User: My target is a putative pre-16S rRNA nuclease from Mollicutes: MIYLGLDLGEVTLGMAKSDSGIVAEALKTFRFPRNHYIKALDYLEIYLQEHKIDVVVLGLPKHMHDEIGEKAKTVMRFKSRLEKRTSAKIVLWDERLTTIQATKTLKAANLSSQKIKTSKDSLAAVLILQNYLDYKGESND

My starting nanobody is: QLQLVESGGGLVQAGGSMRLSCAASRNIVTHLMGWHRQAPGKQRELVAWIFLGNIDYADSVKGRFTISRDNTKNTVYLQMNSLKVEDTAVYYCAARGLTNGEHYWGQGTQVTVSS

Co-folded model of the target and the binder:
Amino acid sequence: MIYLGLDLGEVTLGMAKSDSGIVAEALKTFRFPRNHYIKALDYLEIYLQEHKIDVVVLGLPKHMHDEIGEKAKTVMRFKSRLEKRTSAKIVLWDERLTTIQATKTLKAANLSSQKIKTSKDSLAAVLILQNYLDYKGESND
Amino acid sequence: QLQLVESGGGLVQAGGSMRLSCAASRNIVTHLMGWHRQAPGKQRELVAWIFLGNIDYADSVKGRFTISRDNTKNTVYLQMNSLKVEDTAVYYCAARGLTNGEHYWGQGTQVTVSS
């Protein structure tokens, strides 16, 4: 099965893929005009078909204490809209604090934010997808 | 626990080449991976690091050393070309978990460059 990880922002769609179902690889970020999610949906409809994606793992951002906020509602609406355009299974996955902690760790290693610019754009998507894959118990043991 | 095991070290003549490998016991997709070295009587120094297609090198090795990774094999490589006597050191593989902040080191592999 081929997996795609997604991190939906207001102007960016972070992307990662796994052909093996074991390891995630970063993809180039898709950019769109602020809040024009239809362009991201149009792009994904083509991408999912062309690359024969079986499962989409979509990050669900939550506020502290698991409270659902406006960004999470946007993600849920995006999921519903994407489901009408593909046969791929769409799974929501908790991304709470993942990107913040990863950024703190990179800064503690004395890496400049400019040198990790591409990594920041795709970082959340890779973390979302890899965390999901590891949870499924497909990690090496 | 993430375990790291270096290999590929040894004796090489100046101007020669050598490839180091670091095998990880678990997947390293979410880890900042790097090589460090420690020459006799000196402090350990960063040689190169790699994360998500971002790579950086110490100035002393730029253009001569190449870091790469194969996430499907849980392995990181250091290709060392145009070796100098000053490159003689114990080379350590290092990993840092991005989400947990934990730091992991291998036991090191000796590289000796003879003139």

How does it sit on the target?

Expert: Every structure and binding effect here is computed rather than measured. Numbering is sequential along each chain, with no antibody scheme.

In CDR1, binder Asn27, Val29 and Thr30 meet the target helix bearing Leu127, Gln130 and Asp134, while binder Leu32 joins CDR2's Trp49 against target Leu111. Further along CDR2, Phe51 and Leu52 rest on target Leu123, Asn54 hydrogen-bonds to target Ser119, and Asp56 pairs with target Lys115. In CDR3, Arg96 and Leu98 lie against the helix around target Thr105.

User: Might the T99E candidate be expected to bind more poorly?

Expert: Yes, poorer binding is expected. Thr99 in CDR3 only grazes target Thr98, Gln101 and Leu127. The longer, charged glutamate yields no reliable pose, so the cause is unclear. The start remains the running best.

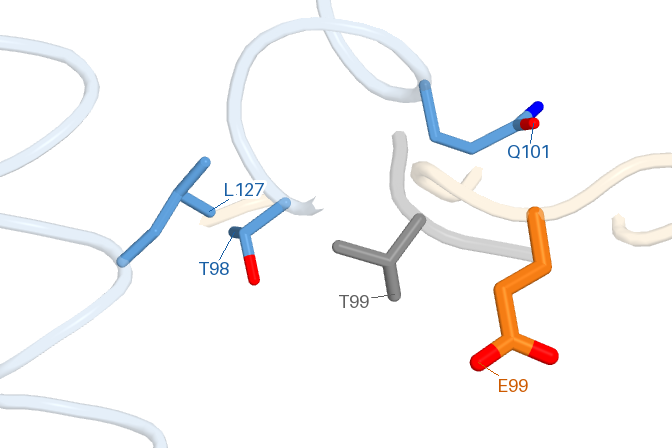
T99E overlaid on the earlier pose near target Thr98, Gln101 and Leu127, with the old side chain gray, the new one orange and target residues blue. Dashes in these pictures mark polar contacts in a single prediction; some don't hold up in repeat predictions, and the text doesn't count them.

User: Before I order R96F with L98V, does the pair hurt binding?

Expert: Yes, predicted binding suffers. Binder Arg96 leans on target Thr105, and binder Leu98 covers target Ala102, Thr105 and Leu106. A shorter valine may not reach as far, but the candidate cannot be placed confidently, and either edit could be responsible.

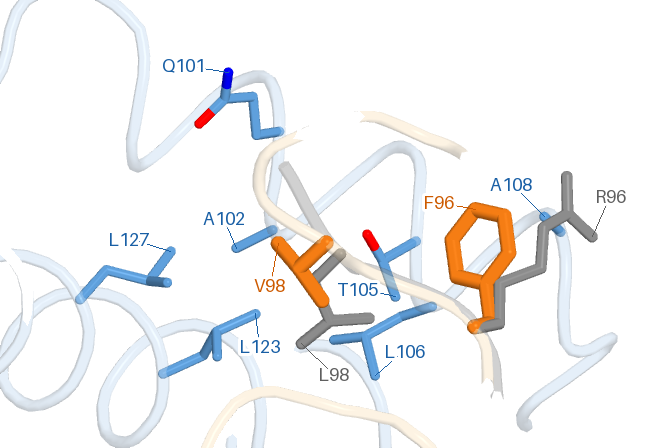
R96F and L98V near target Ala102, Thr105 and Leu106.

User: Does N54G with G97S weaken the interaction?

Expert: No, the modelled interaction tightens greatly. Binder residue 54 gives up its hydrogen bond to target Ser119, and binder Gly53 and Gly54 now bond backbone to backbone with target Ile116. Glycine's flexibility plausibly lets the loops draw together. Binder Phe51 also gains target Ile116, and binder Leu52 trades target Val126 for Thr118.

In CDR3, residue 97 brushes target Thr105 before and after, while Leu98 loses its backbone hydrogen bond to that threonine. The contacts point toward N54G, though neither edit is tested alone. Both carry forward into the new running best.

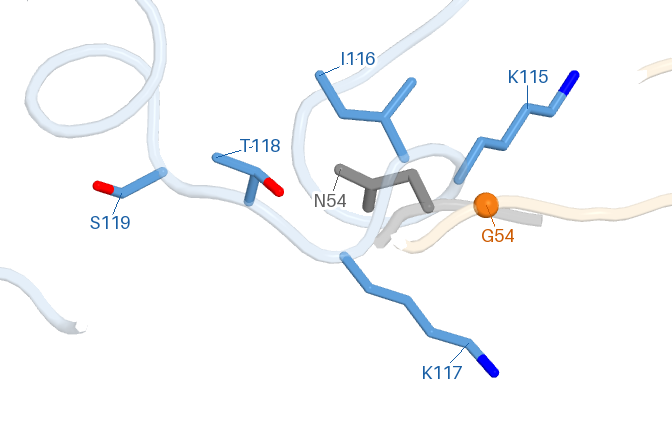
N54G beside target Ile116, Thr118 and Ser119.

User: Does F51M with L52F bring stronger binding than the running best?

Expert: No, computed binding weakens. Binder Phe52 adds target Leu123 and Val126, but binder Met51 keeps only target Leu106, losing Ile116 and Leu123. The glycines' backbone bonds to Ile116 also disappear, and a salt bridge from binder Asp56 to target Lys115 apparently cannot compensate.

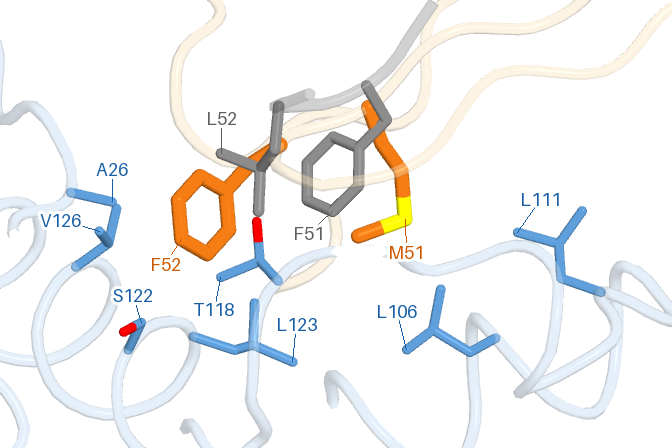
F51M and L52F among target Leu106, Thr118, Leu123 and Val126.

User: Might L52I with R96V bind more poorly?

Expert: Yes, that is the prediction. Binder residue 52 shifts from target Thr118 to Leu123 and Val126, while binder Val96 touches target Thr105 as arginine did. Other contacts rearrange, with binder Phe51 leaving target Ile116 for Leu111 and binder Trp49 leaving target Lys115 for Ala109. Drifting off the Ile116 loop may be the cost, though the edits' effects cannot be separated.

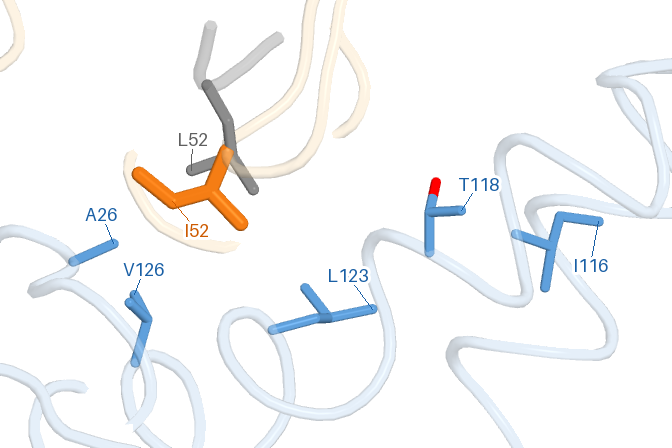
L52I near target Thr118, Leu123 and Val126.

User: Before F51Y with T99S goes on the order sheet, does it hurt binding?

Expert: Yes, binding is predicted to suffer. Binder Tyr51 keeps target Leu106 but exchanges Ile116 and Leu123 for Leu111, perhaps because its hydroxyl suits that nonpolar patch poorly. Binder Ser99, lacking threonine's methyl, comes off target Thr98 and only skims Gln101 and Asn131. Either change could matter.

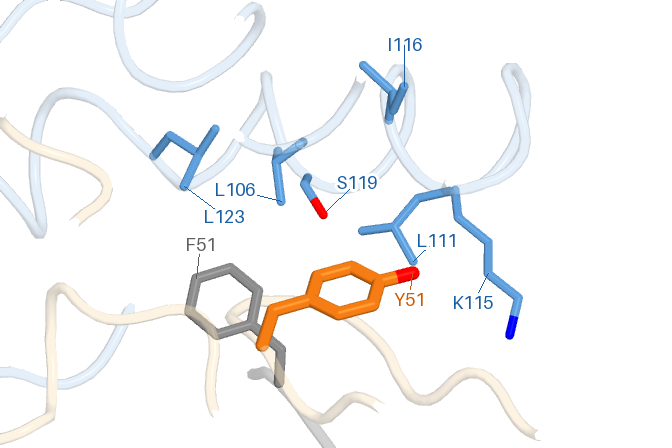
F51Y among target Leu106, Leu111, Ile116 and Leu123.

User: Does F51V alone weaken the interaction?

Expert: Yes, it weakens the predicted interaction. Binder Val51 reaches target Leu106 but no longer Ile116 or Leu123. The glycines' backbone bonds vanish and binder Leu52 leaves target Thr118, although the Asp56 salt bridge forms again. Valine seems too short to support CDR2 against the target loop.

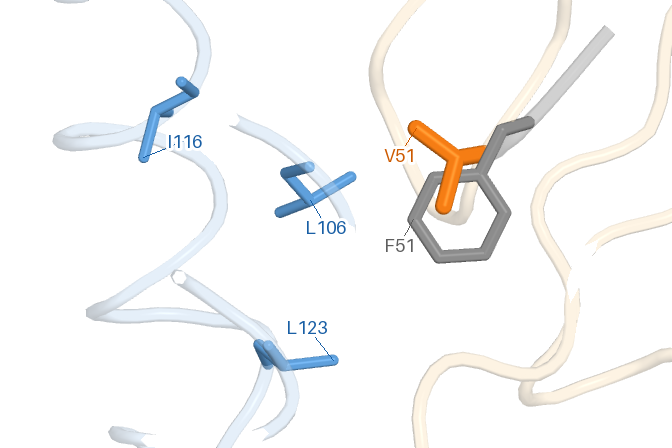
F51V with target Leu106, Ile116 and Leu123.

User: Does G53I give stronger binding than the running best?

Expert: No, modelled binding weakens. Binder Gly53 bonds to the backbone of target Ile116, whereas isoleucine merely grazes target Thr118. A branched side chain probably hinders the close approach that bond needs.

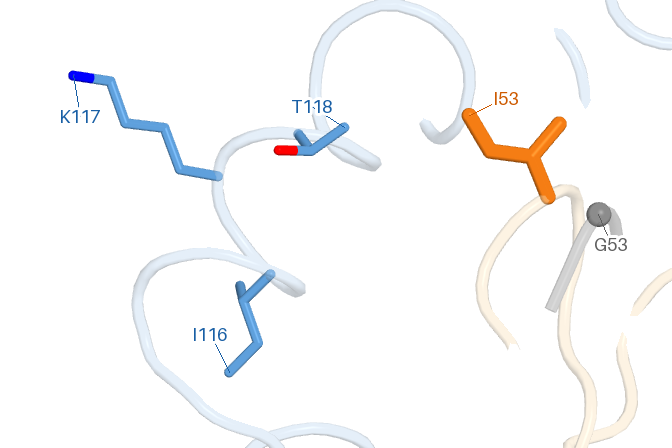
G53I beside target Ile116, Lys117 and Thr118.

User: Might L98I with T99L be expected to bind more poorly?

Expert: Yes, far poorer binding is expected. In the running best, binder Leu98 nestles against target Ala102, Thr105 and Leu106 and bonds to Ala102's backbone, while binder Thr99 rests on target Thr98. Isoleucine branches closer to the backbone and may fit this helix badly, but no dependable pose emerges, and T99L could contribute.

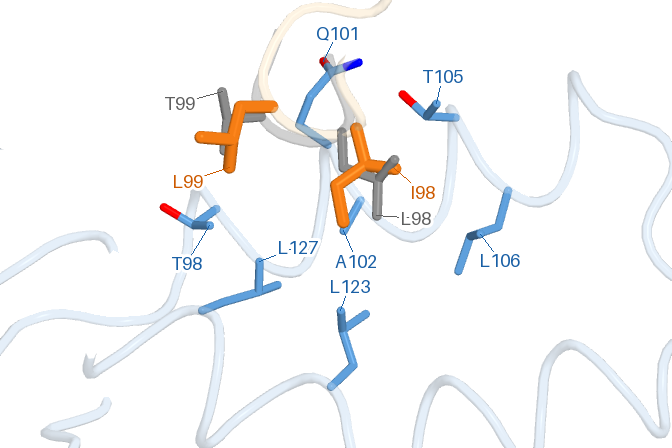
L98I and T99L near target Thr98, Ala102, Thr105 and Leu106.

User: Before I order F51L, tell me: does it hurt binding?

Expert: No, it is predicted to help. Binder Leu51 lets go of target Leu106 and Leu123 but keeps Ile116, and the glycines' backbone bonds survive. The methionine, tyrosine and valine candidates all lose that side-chain contact with Ile116, suggesting that it matters more than broad coverage. F51L joins the running best.

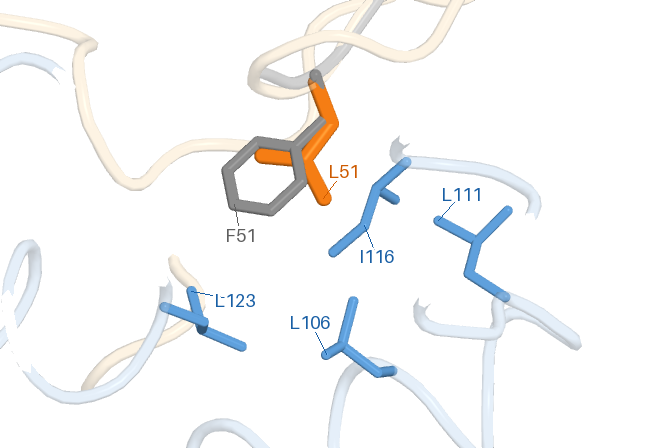
F51L among target Leu106, Ile116 and Leu123.

User: Does G53L with G54E weaken the interaction?

Expert: Yes, the computed interaction weakens sharply. Binder Glu54 lies against target Ile116 and Lys117 and hydrogen-bonds to the backbone of Lys117 and Thr118, while binder Leu53 hardly reaches the target. The backbone pairing with Ile116 is gone, however, and binder Trp49 and Leu51 lose that residue too. The new side-chain bonds appear to be a poor substitute.

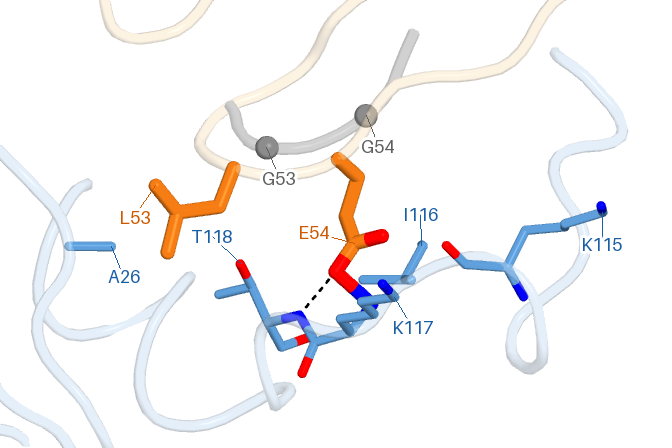
G53L and G54E beside target Ile116, Lys117 and Thr118.

User: Does W49K bring about stronger binding than the running best?

Expert: No, predicted binding is much weaker. Binder Trp49 spreads across target Leu111, Lys115 and Ile116. Lysine instead hydrogen-bonds to the backbone of target Ala109, and the glycines' bonds to Ile116 are lost. The broad ring probably braces this loop in a way a slim, charged chain cannot.

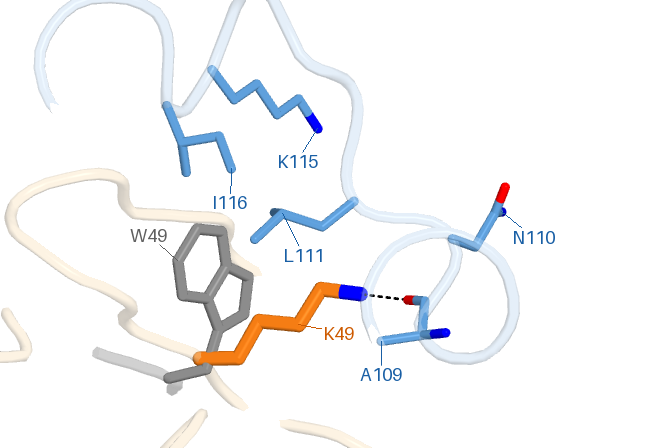
W49K near target Ala109, Leu111, Lys115 and Ile116.

User: Might the L98N candidate bind more poorly?

Expert: Yes, it is expected to bind far more poorly. Asparagine is close to leucine in size, but would bring a polar amide to the largely nonpolar surface of target Ala102, Thr105 and Leu106. That mismatch is an inference, since no trustworthy pose is available.

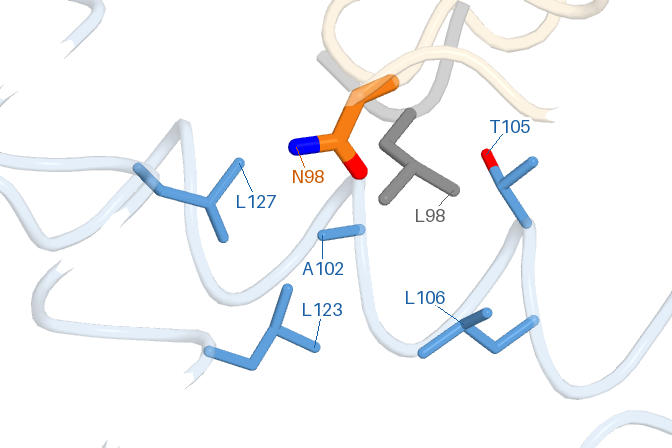
L98N overlaid on the earlier pose near target Ala102, Thr105 and Leu106.

User: Before I add L32I with S97G to the order, does it hurt binding?

Expert: No, it helps in the predictions. Binder Ile32 sits on target Leu111 as leucine did, and binder residue 97, glycine once more, still only brushes target Thr105. Binder Trp49 loses target Ile116, while binder Leu98 again has its backbone bond to Thr105. These small shifts do not clearly explain the gain or single out either edit. Both enter the running best.

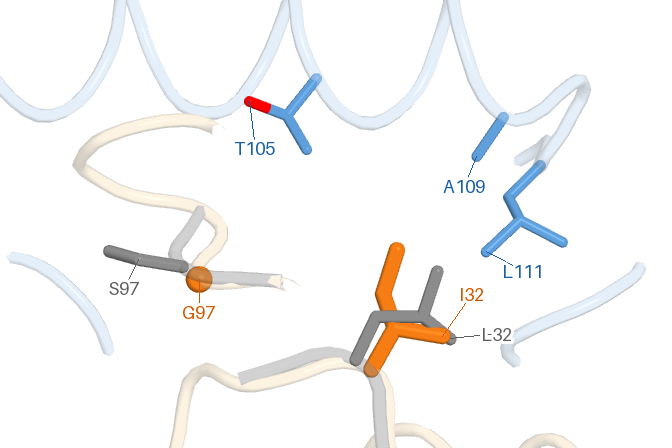
L32I and S97G near target Thr105, Ala109 and Leu111.

User: Does L98W weaken the interaction?

Expert: Yes, the modelled interaction weakens greatly. Binder Leu98 fits against target Ala102, Thr105 and Leu106, with its backbone bonded to that helix. Tryptophan is also hydrophobic but may be too bulky, although its placement is uncertain.

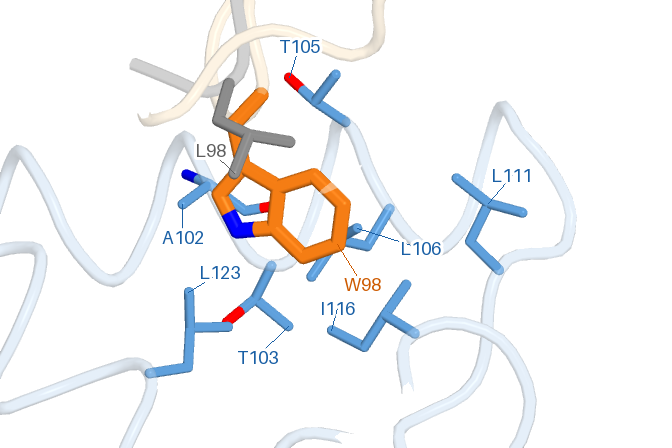
L98W overlaid on the earlier pose near target Ala102, Thr105 and Leu106.

User: Does I32Y bring stronger binding than the running best?

Expert: No, predicted binding falls steeply. Binder Ile32 makes a nonpolar contact with target Leu111, as leucine can. Tyrosine's larger, polar-tipped ring may crowd the site, but there is no reliable pose to confirm it.

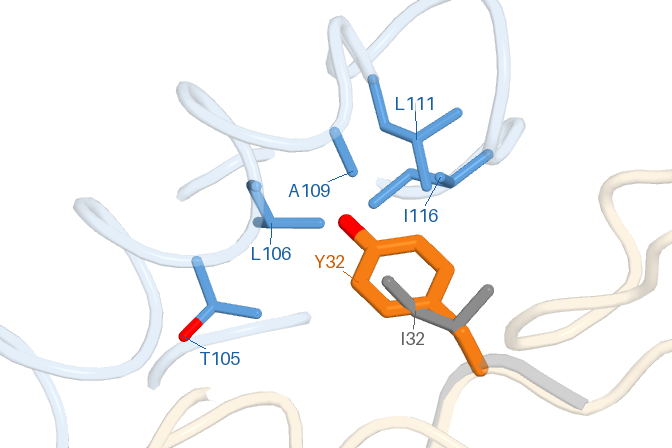
I32Y overlaid on the earlier pose near target Leu106, Ala109 and Leu111.

User: Which candidate is best overall?

Expert: The one carrying L32I, F51L and N54G, with residue 97 back at glycine. It has a confidently modelled interface and is predicted to bind far better than the start: QLQLVESGGGLVQAGGSMRLSCAASRNIVTHIMGWHRQAPGKQRELVAWILLGGIDYADSVKGRFTISRDNTKNTVYLQMNSLKVEDTAVYYCAARGLTNGEHYWGQGTQVTVSS

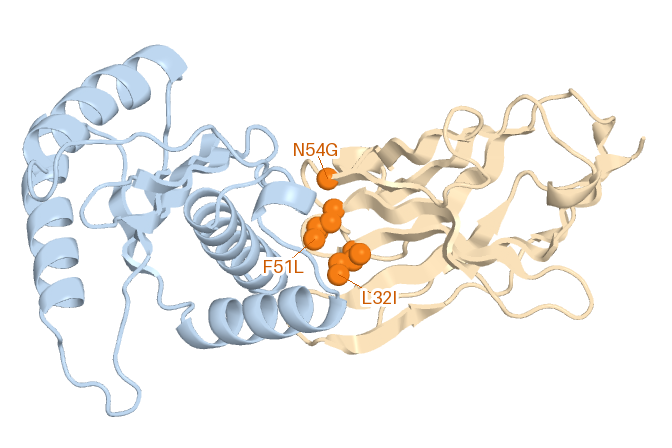
The final complex, with the target pale blue, the binder pale orange and side chains that differ from the start as orange spheres.

User: What does this target want from a binder?

Expert: The predictions favor a close fit to the target's Ile116 loop. In CDR2, that means glycines at 53 and 54 for backbone pairing, leucine at 51 against target Ile116, leucine at 52 against target Thr118, and tryptophan at 49 across target Leu111 and Lys115.

On the helix around target Thr105, they favor binder Leu98, with Arg96 and Thr99 retained nearby. In CDR1, they favor an aliphatic residue at 32 against target Leu111. Binder Asn27, Val29 and Thr30 also contact the target, but no edit tests them.

The predictions argue against bulky side chains at binder positions 53 and 54, lysine at 49, tyrosine at 32, glutamate at 99, and polar or oversized replacements at 98. They also disfavor gaining contacts elsewhere at the expense of the backbone pairing with target Ile116.